The target was a glutaredoxin domain-containing protein from Mesangiospermae.

Target sequence (residues cited without a prefix): MDKVIMKLASERAVVVFVRSNCGMCHAVTSLLQGELGVNAAVHELDKDPRGRDMERELSRRLGGAAVPAVFVGGSLVGGTNRVMSLHLAGDLVPMLKNAGALWL

Starting antibody Fv (heavy chain H:, light chain L:, each numbered sequentially): VH: QVQLVQSGAEVKKPGASVKVSCKASGYTFTSYGMHWVRQAPGQGLEWVGWINPKRGGIFYAQKFRGRVTMTRDTSISTAYMELSRLRSDDTAVYYCARGHGEGDDADDDSQPWGRGTLVTVSS VL: QAVLTQPPSVSGAPGQRVTISCTGSSSNSDSLSFVHWYQQLPGTAPKLLIWENNNRPSGVPDRFSGSKSGTSASLAITGLQAEDEADYYCQSWDNSLDAGVFGGGTQLTVL

In silico complex, binder last:
Amino acid sequence: MDKVIMKLASERAVVVFVRSNCGMCHAVTSLLQGELGVNAAVHELDKDPRGRDMERELSRRLGGAAVPAVFVGGSLVGGTNRVMSLHLAGDLVPMLKNAGALWL
Amino acid sequence: QVQLVQSGAEVKKPGASVKVSCKASGYTFTSYGMHWVRQAPGQGLEWVGWINPKRGGIFYAQKFRGRVTMTRDTSISTAYMELSRLRSDDTAVYYCARGHGEGDDADDDSQPWGRGTLVTVSS
Amino acid sequence: QAVLTQPPSVSGAPGQRVTISCTGSSSNSDSLSFVHWYQQLPGTAPKLLIWENNNRPSGVPDRFSGSKSGTSASLAITGLQAEDEADYYCQSWDNSLDAGVFGGGTQLTVL
């Protein structure tokens, strides 16, 4: 399951694993897509037949809630709290630029 | 149908400023970022910057910082690019291009472009 | 010139396959940015053909494809047609310029 997640996460500059009815997921994707102009790939776990196994693995890696799980440049950044903390600290935008996520 | 209608051609002297407009229609203006790209005659493409029309956040290419200002007026769905202290090598066609969408528009992989605005800088 | 290097021109006969290369000037192969491809027909605005290495927007024929390996990207055009005669640009992010950077362009001629 870890290899499946890492393969999906490496195929775009930014990948967010979500559930389709998740408020925190919408807050994170709105920040990335709307405020920062990132073409974030959104992978909906509740629409993937492997979704339960992926959720279990993501929860293990995050040490808590499985979604949202944000990957930048193929590396796990974190969930809602970590991403928002990076943004408020001014560290998120440089991370996105270094991964090539801010593009035409 | 999505349209980006740009202001008309301009002739400017060195040292002046120019403000190019890009009026959007056929979509929710605040749901998509807007890029500006220029092309000198017979040359390749050069990215100038990007604006978030919802909140007005900007990214400028390092080359243009200090001379470019990007703004928008959401009440008329219009983005603007102003370039100051013009030089002859700023002569180019300036394009606006719609960036990526958010929310329900995030899966829209189309990228409409304006037809371009020729800015000529000569004495 | 641009950080991204493209051949200035390529040519092919109708029905053939051509490729256009795009090579980063960086010596660090770990610094891979995603590459986008644009077509510019004479007298028109550019048109997005491929985004993030290999994604094709709706309305772009499947005879256009992109790939990336290391610091090099490639646009492939199969079933070459007369209307494919255009300039082609690759584009990716450049951290030192803090900008999306285009390659110098490749003029495709259909013989």

All structures and binding outcomes below were predicted, not measured.

The first step put proline in place of H:Ala106, which grazed Gln33 and Asn39, and leucine in place of L:Asp98, which formed a salt bridge with Lys97. Computed binding went down relative to the parent sequence, the best design so far. The variant could not be placed reliably on the target; losing the charge pair was one plausible cause.

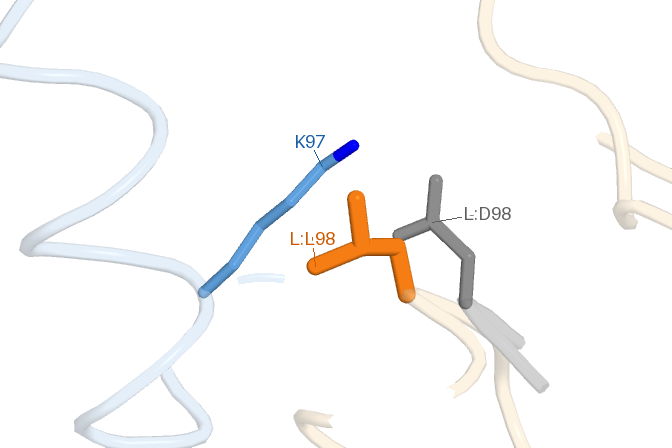
Leucine in place of L:Asp98 near Lys97, overlaid on the parent pose, with the old side chain gray, the new one orange and target residues blue. The close-ups each come from a single predicted structure, whose polar contacts are dashed; the text goes by what most predictions agree on, which may be fewer bonds.

Step 2 introduced tyrosine in place of L:Trp51, which lay against Arg12, Asn39 and Trp103, and asparagine in place of L:Glu52, which touched Trp103 and paired with Arg12. The mutations were predicted to impair binding. No dependable structure emerged, but neutral asparagine could not have kept the salt bridge.

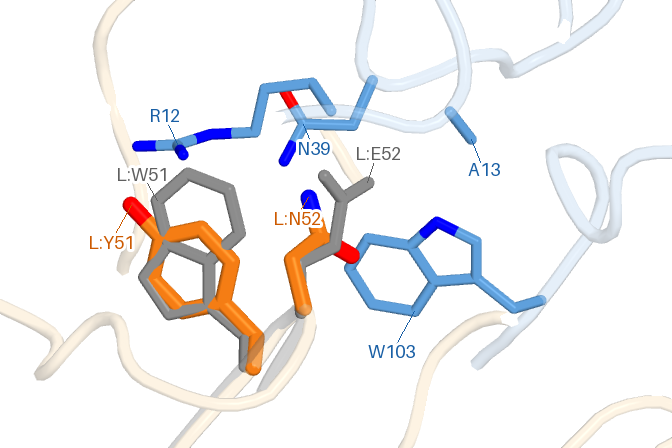
Tyrosine at L:51 and asparagine at L:52, overlaid on the parent pose beside Arg12, Ala13, Asn39 and Trp103.

Step 3 combined tyrosine in place of L:Trp51 with threonine in place of H:Glu102, which rested on Gln33 and Gly34. This was computed to be unfavorable, and the pose was uncertain. The shared mutation in steps 2 and 3 suggested that the larger tryptophan ring mattered, although neither isolated it.

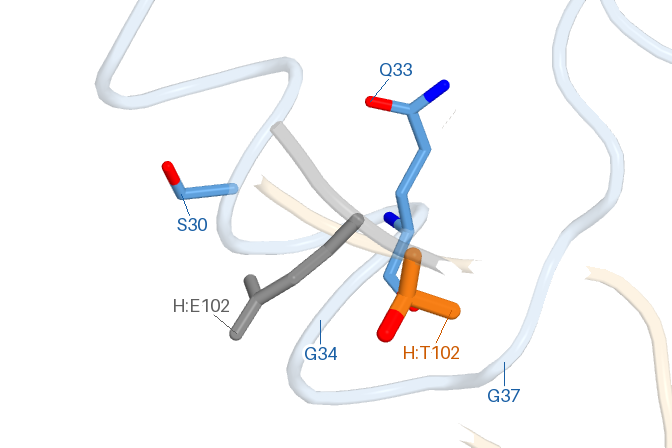
Threonine in place of H:Glu102, with Ser30, Gln33, Gly34 and Gly37.

Step 4 put tyrosine in place of H:Gly101 and proline in place of H:Gly103, both CDR-H3 residues that brushed Gln33. The pair was predicted to diminish binding. The new contacts could not be assigned; added bulk or stiffness may have distorted the loop.

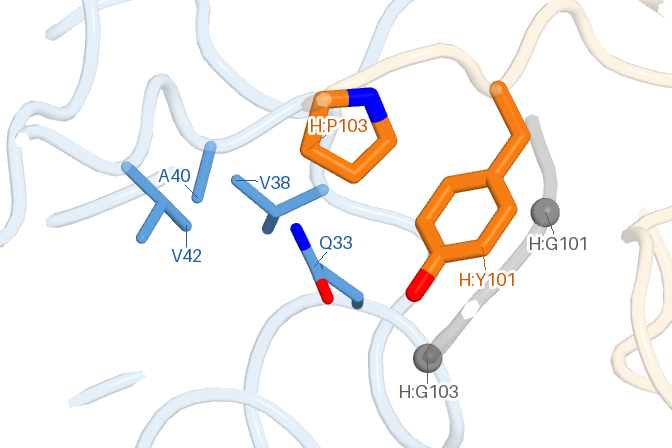
Tyrosine at H:101 and proline at H:103, overlaid on the parent pose near Gln33, Val38, Ala40 and Val42.

Step 5 introduced glutamate in place of H:Gly57, which had no stable target contact, and glutamine in place of L:Asn55, which hydrogen-bonded to Arg12. Computed binding went up sharply, and this variant became the parent sequence. H:Glu57 reached Val93, and L:Gln55 lay against Arg12. H:Trp50 shifted from Leu36 and Gly37 to Leu102, H:Lys54 met Glu35, and the H:His100 backbone bonded to Asn39, while H:Asn52 lost its bond to Gly34. The longer side chains may have reseated the antibody, but their contributions were inseparable.

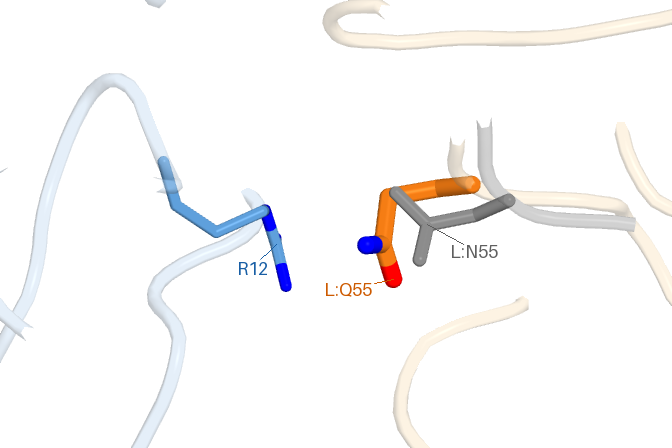
Glutamine in place of L:Asn55, with Arg12.

Step 6 put isoleucine in place of H:Gln111, which hydrogen-bonded to the Leu104 backbone, and aspartate in place of L:Gln55, next to Arg12. The combination was predicted to be very harmful and gave no reliable pose. Isoleucine's side chain could not supply that bond, and aspartate may have been too short to lie along Arg12, despite its complementary charge.

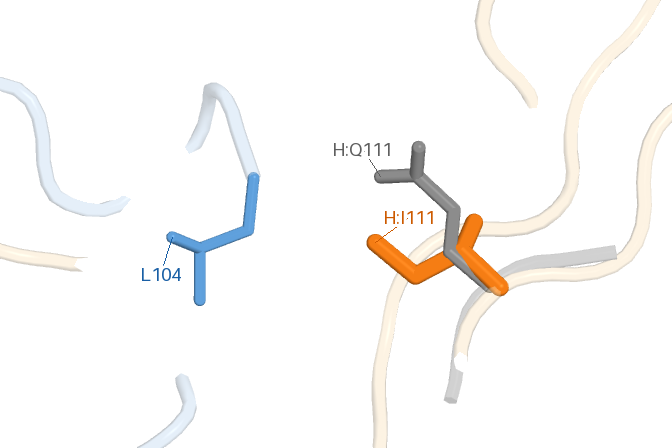
Isoleucine in place of H:Gln111, overlaid on the parent pose near Leu104.

Step 7 tested asparagine in place of L:His36, which contacted Leu104, and arginine in place of L:Gln91, which skimmed Trp103. Computed binding fell steeply. Both new residues nevertheless hydrogen-bonded to the Leu104 backbone, and the arginine lay against Trp103. Elsewhere, H:Phe59 left Leu102, L:Trp93 lost its bond to Lys97, and L:Asn95 lost its packing against Asn98. A bulky cation between the variable domains may have cost more than the new bonds returned.

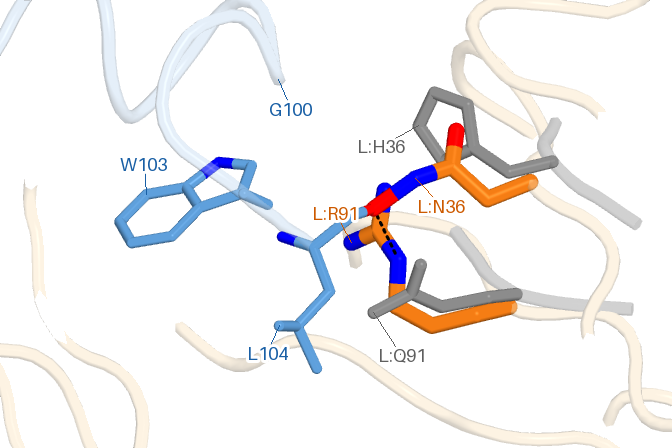
Asparagine at L:36 and arginine at L:91, with Gly100, Trp103 and Leu104.

Step 8 put tyrosine in place of H:Trp50, which rested on Leu102, and arginine in place of H:Gly103, by then without a steady partner. The pair was predicted to improve binding, and both mutations joined the parent sequence. H:Tyr50 only grazed Leu36 and Leu102, as H:Arg103 did Gln33. The benefit may have been indirect: H:Glu102 gained a salt bridge with Arg12 and H:Arg55 reached Leu36, although H:Phe59 left Val93.

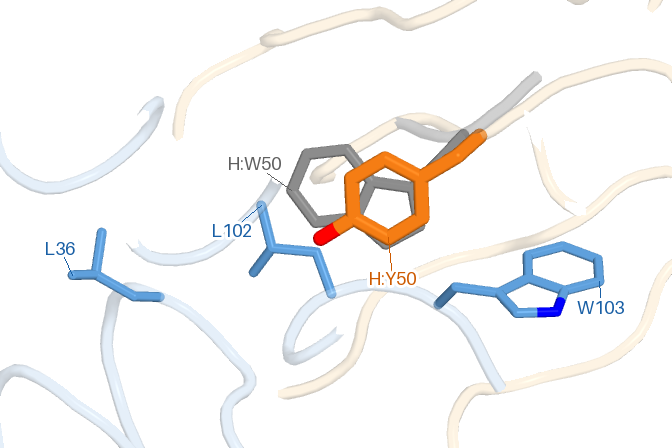
Tyrosine in place of H:Trp50, with Leu36, Leu102 and Trp103.

Step 9 introduced methionine in place of L:His36, beside Leu104, and aspartate in place of L:Gln55, beside Arg12. This was computed to be highly unfavorable, and the complex was poorly defined. Aspartate had now featured in two large losses, although removing the histidine ring from Leu104 could equally have been responsible here.

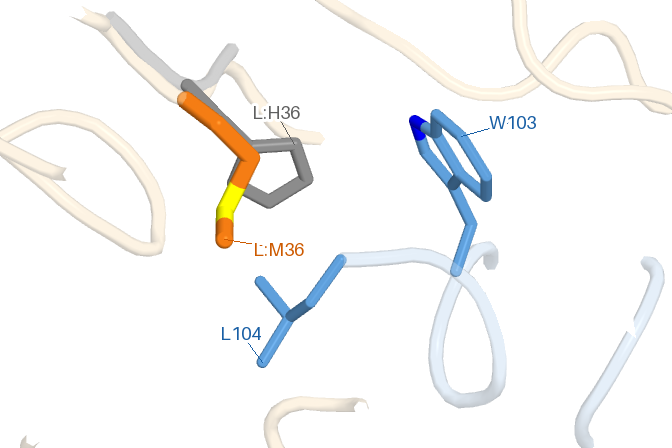
Methionine in place of L:His36, overlaid on the parent pose near Trp103 and Leu104.

Step 10 put proline in place of H:Tyr50, in light contact with Leu36 and Leu102, and aspartate in place of H:Arg55, which touched Leu36 and formed a salt bridge with Glu35. The mutations were predicted to diminish binding greatly. Neither new residue held a target contact, and the neighboring contacts with Val93 and Lys97 were lost, though H:Lys54 took over the salt bridge. Aspartate probably repelled Glu35, and proline may have deformed the strand leading into the loop.

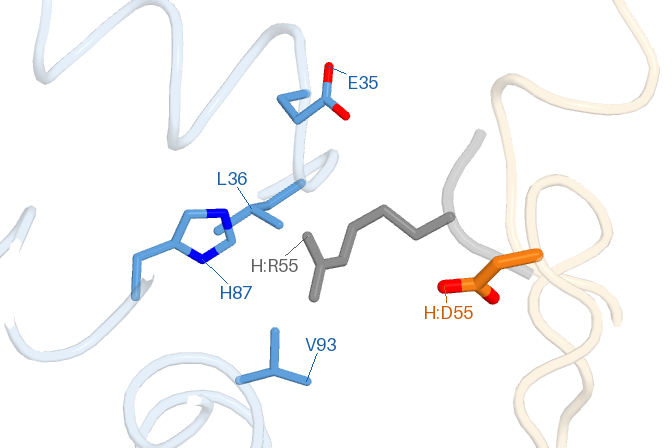
Aspartate in place of H:Arg55, with Glu35, Leu36, His87 and Val93.

Step 11 tested aspartate in place of H:Phe59, which lay along Lys97, and asparagine in place of L:Ser92, which had no consistent target contact. Computed binding dropped sharply. H:Asp59 formed a salt bridge with Lys97, but L:Asp98 lost its own, and L:Trp93 left Gly100. The variant apparently gave up an aromatic surface merely to exchange one charge pair for another.

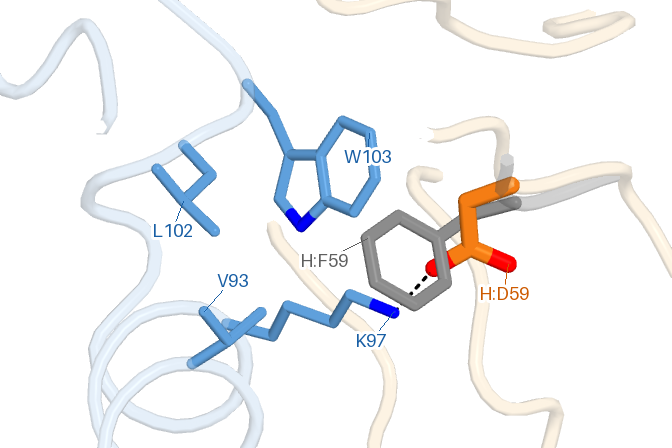
Aspartate in place of H:Phe59, with Val93, Lys97, Leu102 and Trp103.

Step 12 introduced leucine in place of H:Tyr50, at the edge of Leu36 and Leu102, and isoleucine in place of L:Gln91, which now touched and hydrogen-bonded to Trp103. The pair was predicted to impair binding severely. No trustworthy pose was obtained; losing the polar partner of Trp103 or the aromatic ring at H:50 may have contributed.

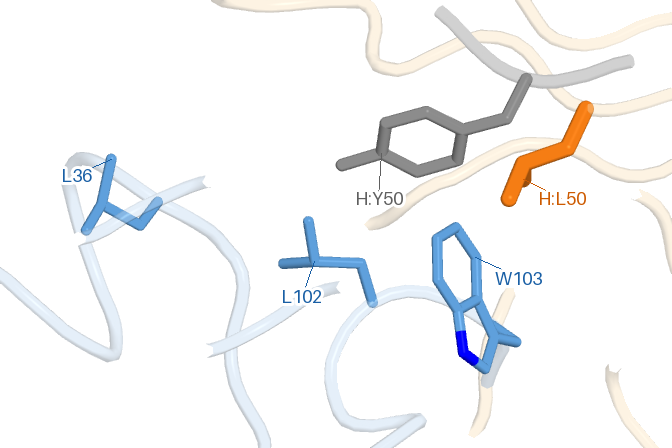
Leucine in place of H:Tyr50, with Leu36, Leu102 and Trp103.

Step 13 put lysine in place of H:Arg55, the partner of Glu35 and Leu36, and phenylalanine in place of L:His36, against Leu104. Computed binding went down. Phenylalanine contacted both Trp103 and Leu104, but lysine scarcely reached Glu35, and CDR-L3 lost its bonds to the Lys97 and Asn98 backbones. Positive charge alone seemed not to replace arginine's reach and broad guanidinium group.

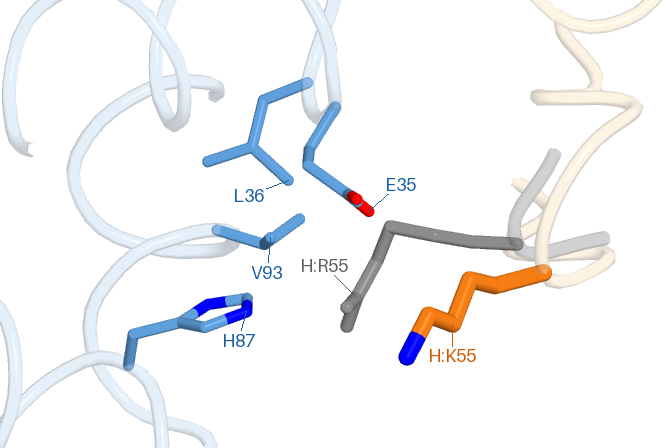
Lysine in place of H:Arg55, with Glu35, Leu36, His87 and Val93.

Step 14 combined lysine in place of H:Tyr50, near Leu36 and Leu102, with threonine in place of L:Asn95, which touched Asn98 and bonded to its backbone. This was predicted to be very harmful, leaving the pose unresolved. A charge probably suited the two leucines poorly, and the shorter threonine may have missed Asn98.

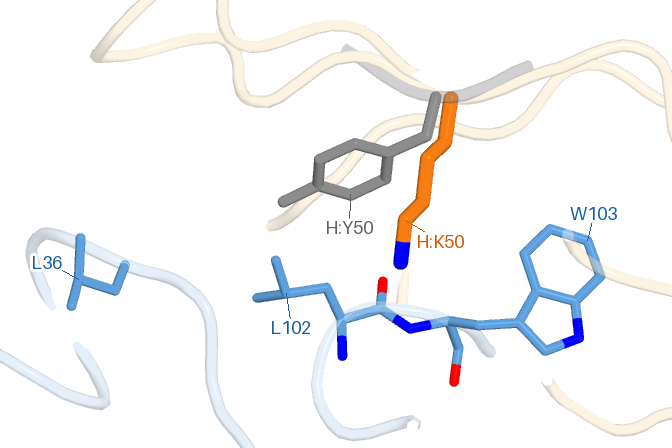
Lysine in place of H:Tyr50, overlaid on the parent pose near Leu36, Leu102 and Trp103.

Step 15 put glutamine in place of H:His35, which rested on Trp103, and methionine in place of H:Phe59, alongside Lys97. The result was computed to be strongly unfavorable. Methionine kept the Lys97 contact, but glutamine only brushed Trp103 and Leu104, and H:Glu57 left Val93. Flexible chains may have supported this surface less well than flat rings.

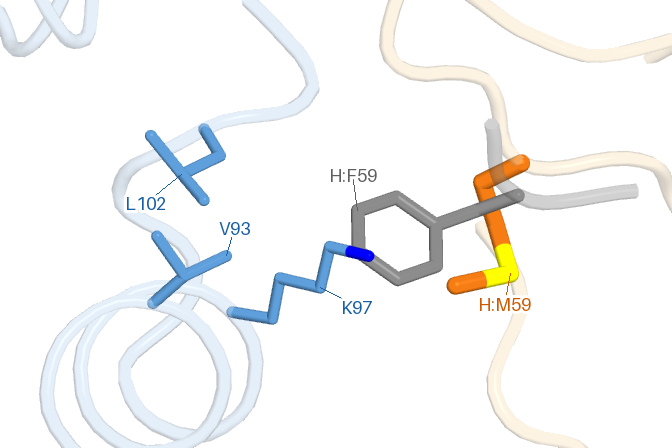
Methionine in place of H:Phe59, with Val93, Lys97 and Leu102.

Step 16 introduced glycine in place of H:Glu57, which contacted Val93, and serine in place of L:Asn95, the partner of Asn98. Computed binding fell a long way, and the antibody could not be positioned with confidence. Glycine left no side chain to meet Val93, consistent with step 5, but shortening L:95 may also have mattered.

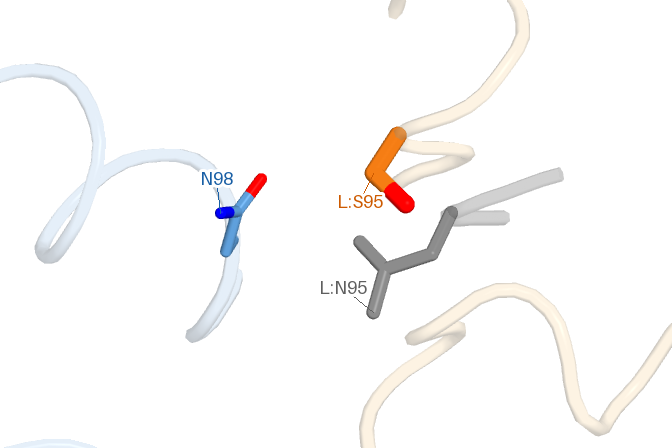
Serine in place of L:Asn95, with Asn98.

Step 17 tested methionine in place of H:Gln111, now only marginally touching Leu104, and isoleucine in place of L:His36, which sat against that leucine. The mutations were predicted to diminish binding greatly. Without a reliable structure the cause remained unclear, though branched isoleucine may have fitted poorly where a flat ring had been.

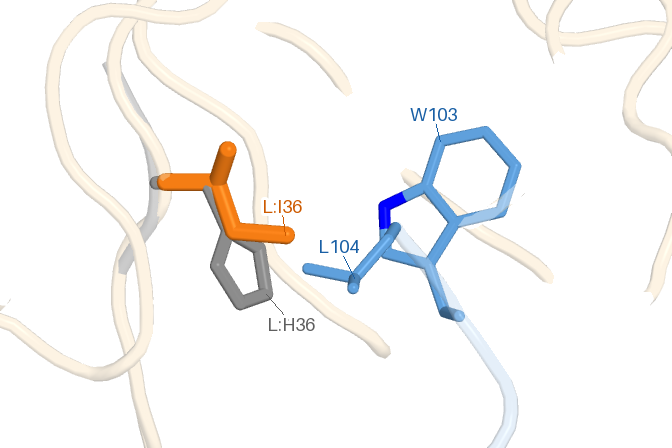
Isoleucine in place of L:His36, overlaid on the parent pose near Trp103 and Leu104.

Step 18 put asparagine in place of H:His100, which touched Leu104 and bonded through its backbone to Asn39, and serine in place of H:Gly101, which grazed Asn39. The pair was predicted to be harmless but offered no clear gain, so the parent sequence was kept. Asparagine preserved both contacts, and serine added a backbone bond to Asn39. Reliance on main-chain atoms probably explained the tolerance.

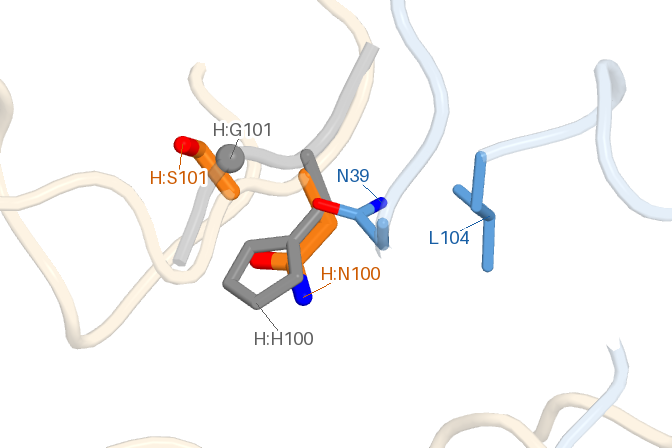
Asparagine at H:100 and serine at H:101, with Asn39 and Leu104.

The best design overall was the step 8 variant, carrying H:Tyr50, H:Glu57, H:Arg103 and L:Gln55, with predicted binding far above the start and a confidently modelled interface: VH: QVQLVQSGAEVKKPGASVKVSCKASGYTFTSYGMHWVRQAPGQGLEWVGYINPKRGEIFYAQKFRGRVTMTRDTSISTAYMELSRLRSDDTAVYYCARGHGERDDADDDSQPWGRGTLVTVSS VL: QAVLTQPPSVSGAPGQRVTISCTGSSSNSDSLSFVHWYQQLPGTAPKLLIWENNQRPSGVPDRFSGSKSGTSASLAITGLQAEDEADYYCQSWDNSLDAGVFGGGTQLTVL

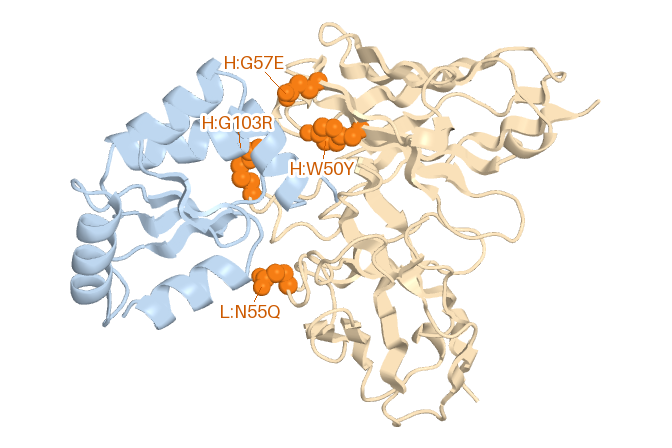
The whole final complex, with the target pale blue, the binder pale orange and side chains that differ from the start as orange spheres.

The predictions favored enclosing the target's terminal Trp103 and Leu104 with rings (H:His35, H:Trp47, L:His36, L:Trp51, L:Trp93 and L:Phe102), plus a hydrogen-bonding amide at L:Gln91. Arg12 was best served by the acids L:Glu52 and H:Glu102, flanked by L:Phe34, L:Trp51 and L:Gln55, and Glu35 by arginine at H:55. Along the helix bearing Val93, Lys97 and Asn98, the preferred set was glutamate at H:57, an aromatic ring at H:59, asparagine at L:95 and an acid at L:98. Asn39 was held largely by the CDR-H3 backbone, where small polar replacements were tolerated.

Because mutations came in pairs, these preferences remained inferences. The predictions disfavored variants with nonaromatic residues at H:50 or H:59, aspartate at H:55 or L:55, shorter side chains at L:95, proline in CDR-H3, or any tested replacement of L:His36 or L:Gln91. New hydrogen bonds or salt bridges did not by themselves raise computed binding when established contacts around Lys97 and Asn98 were lost.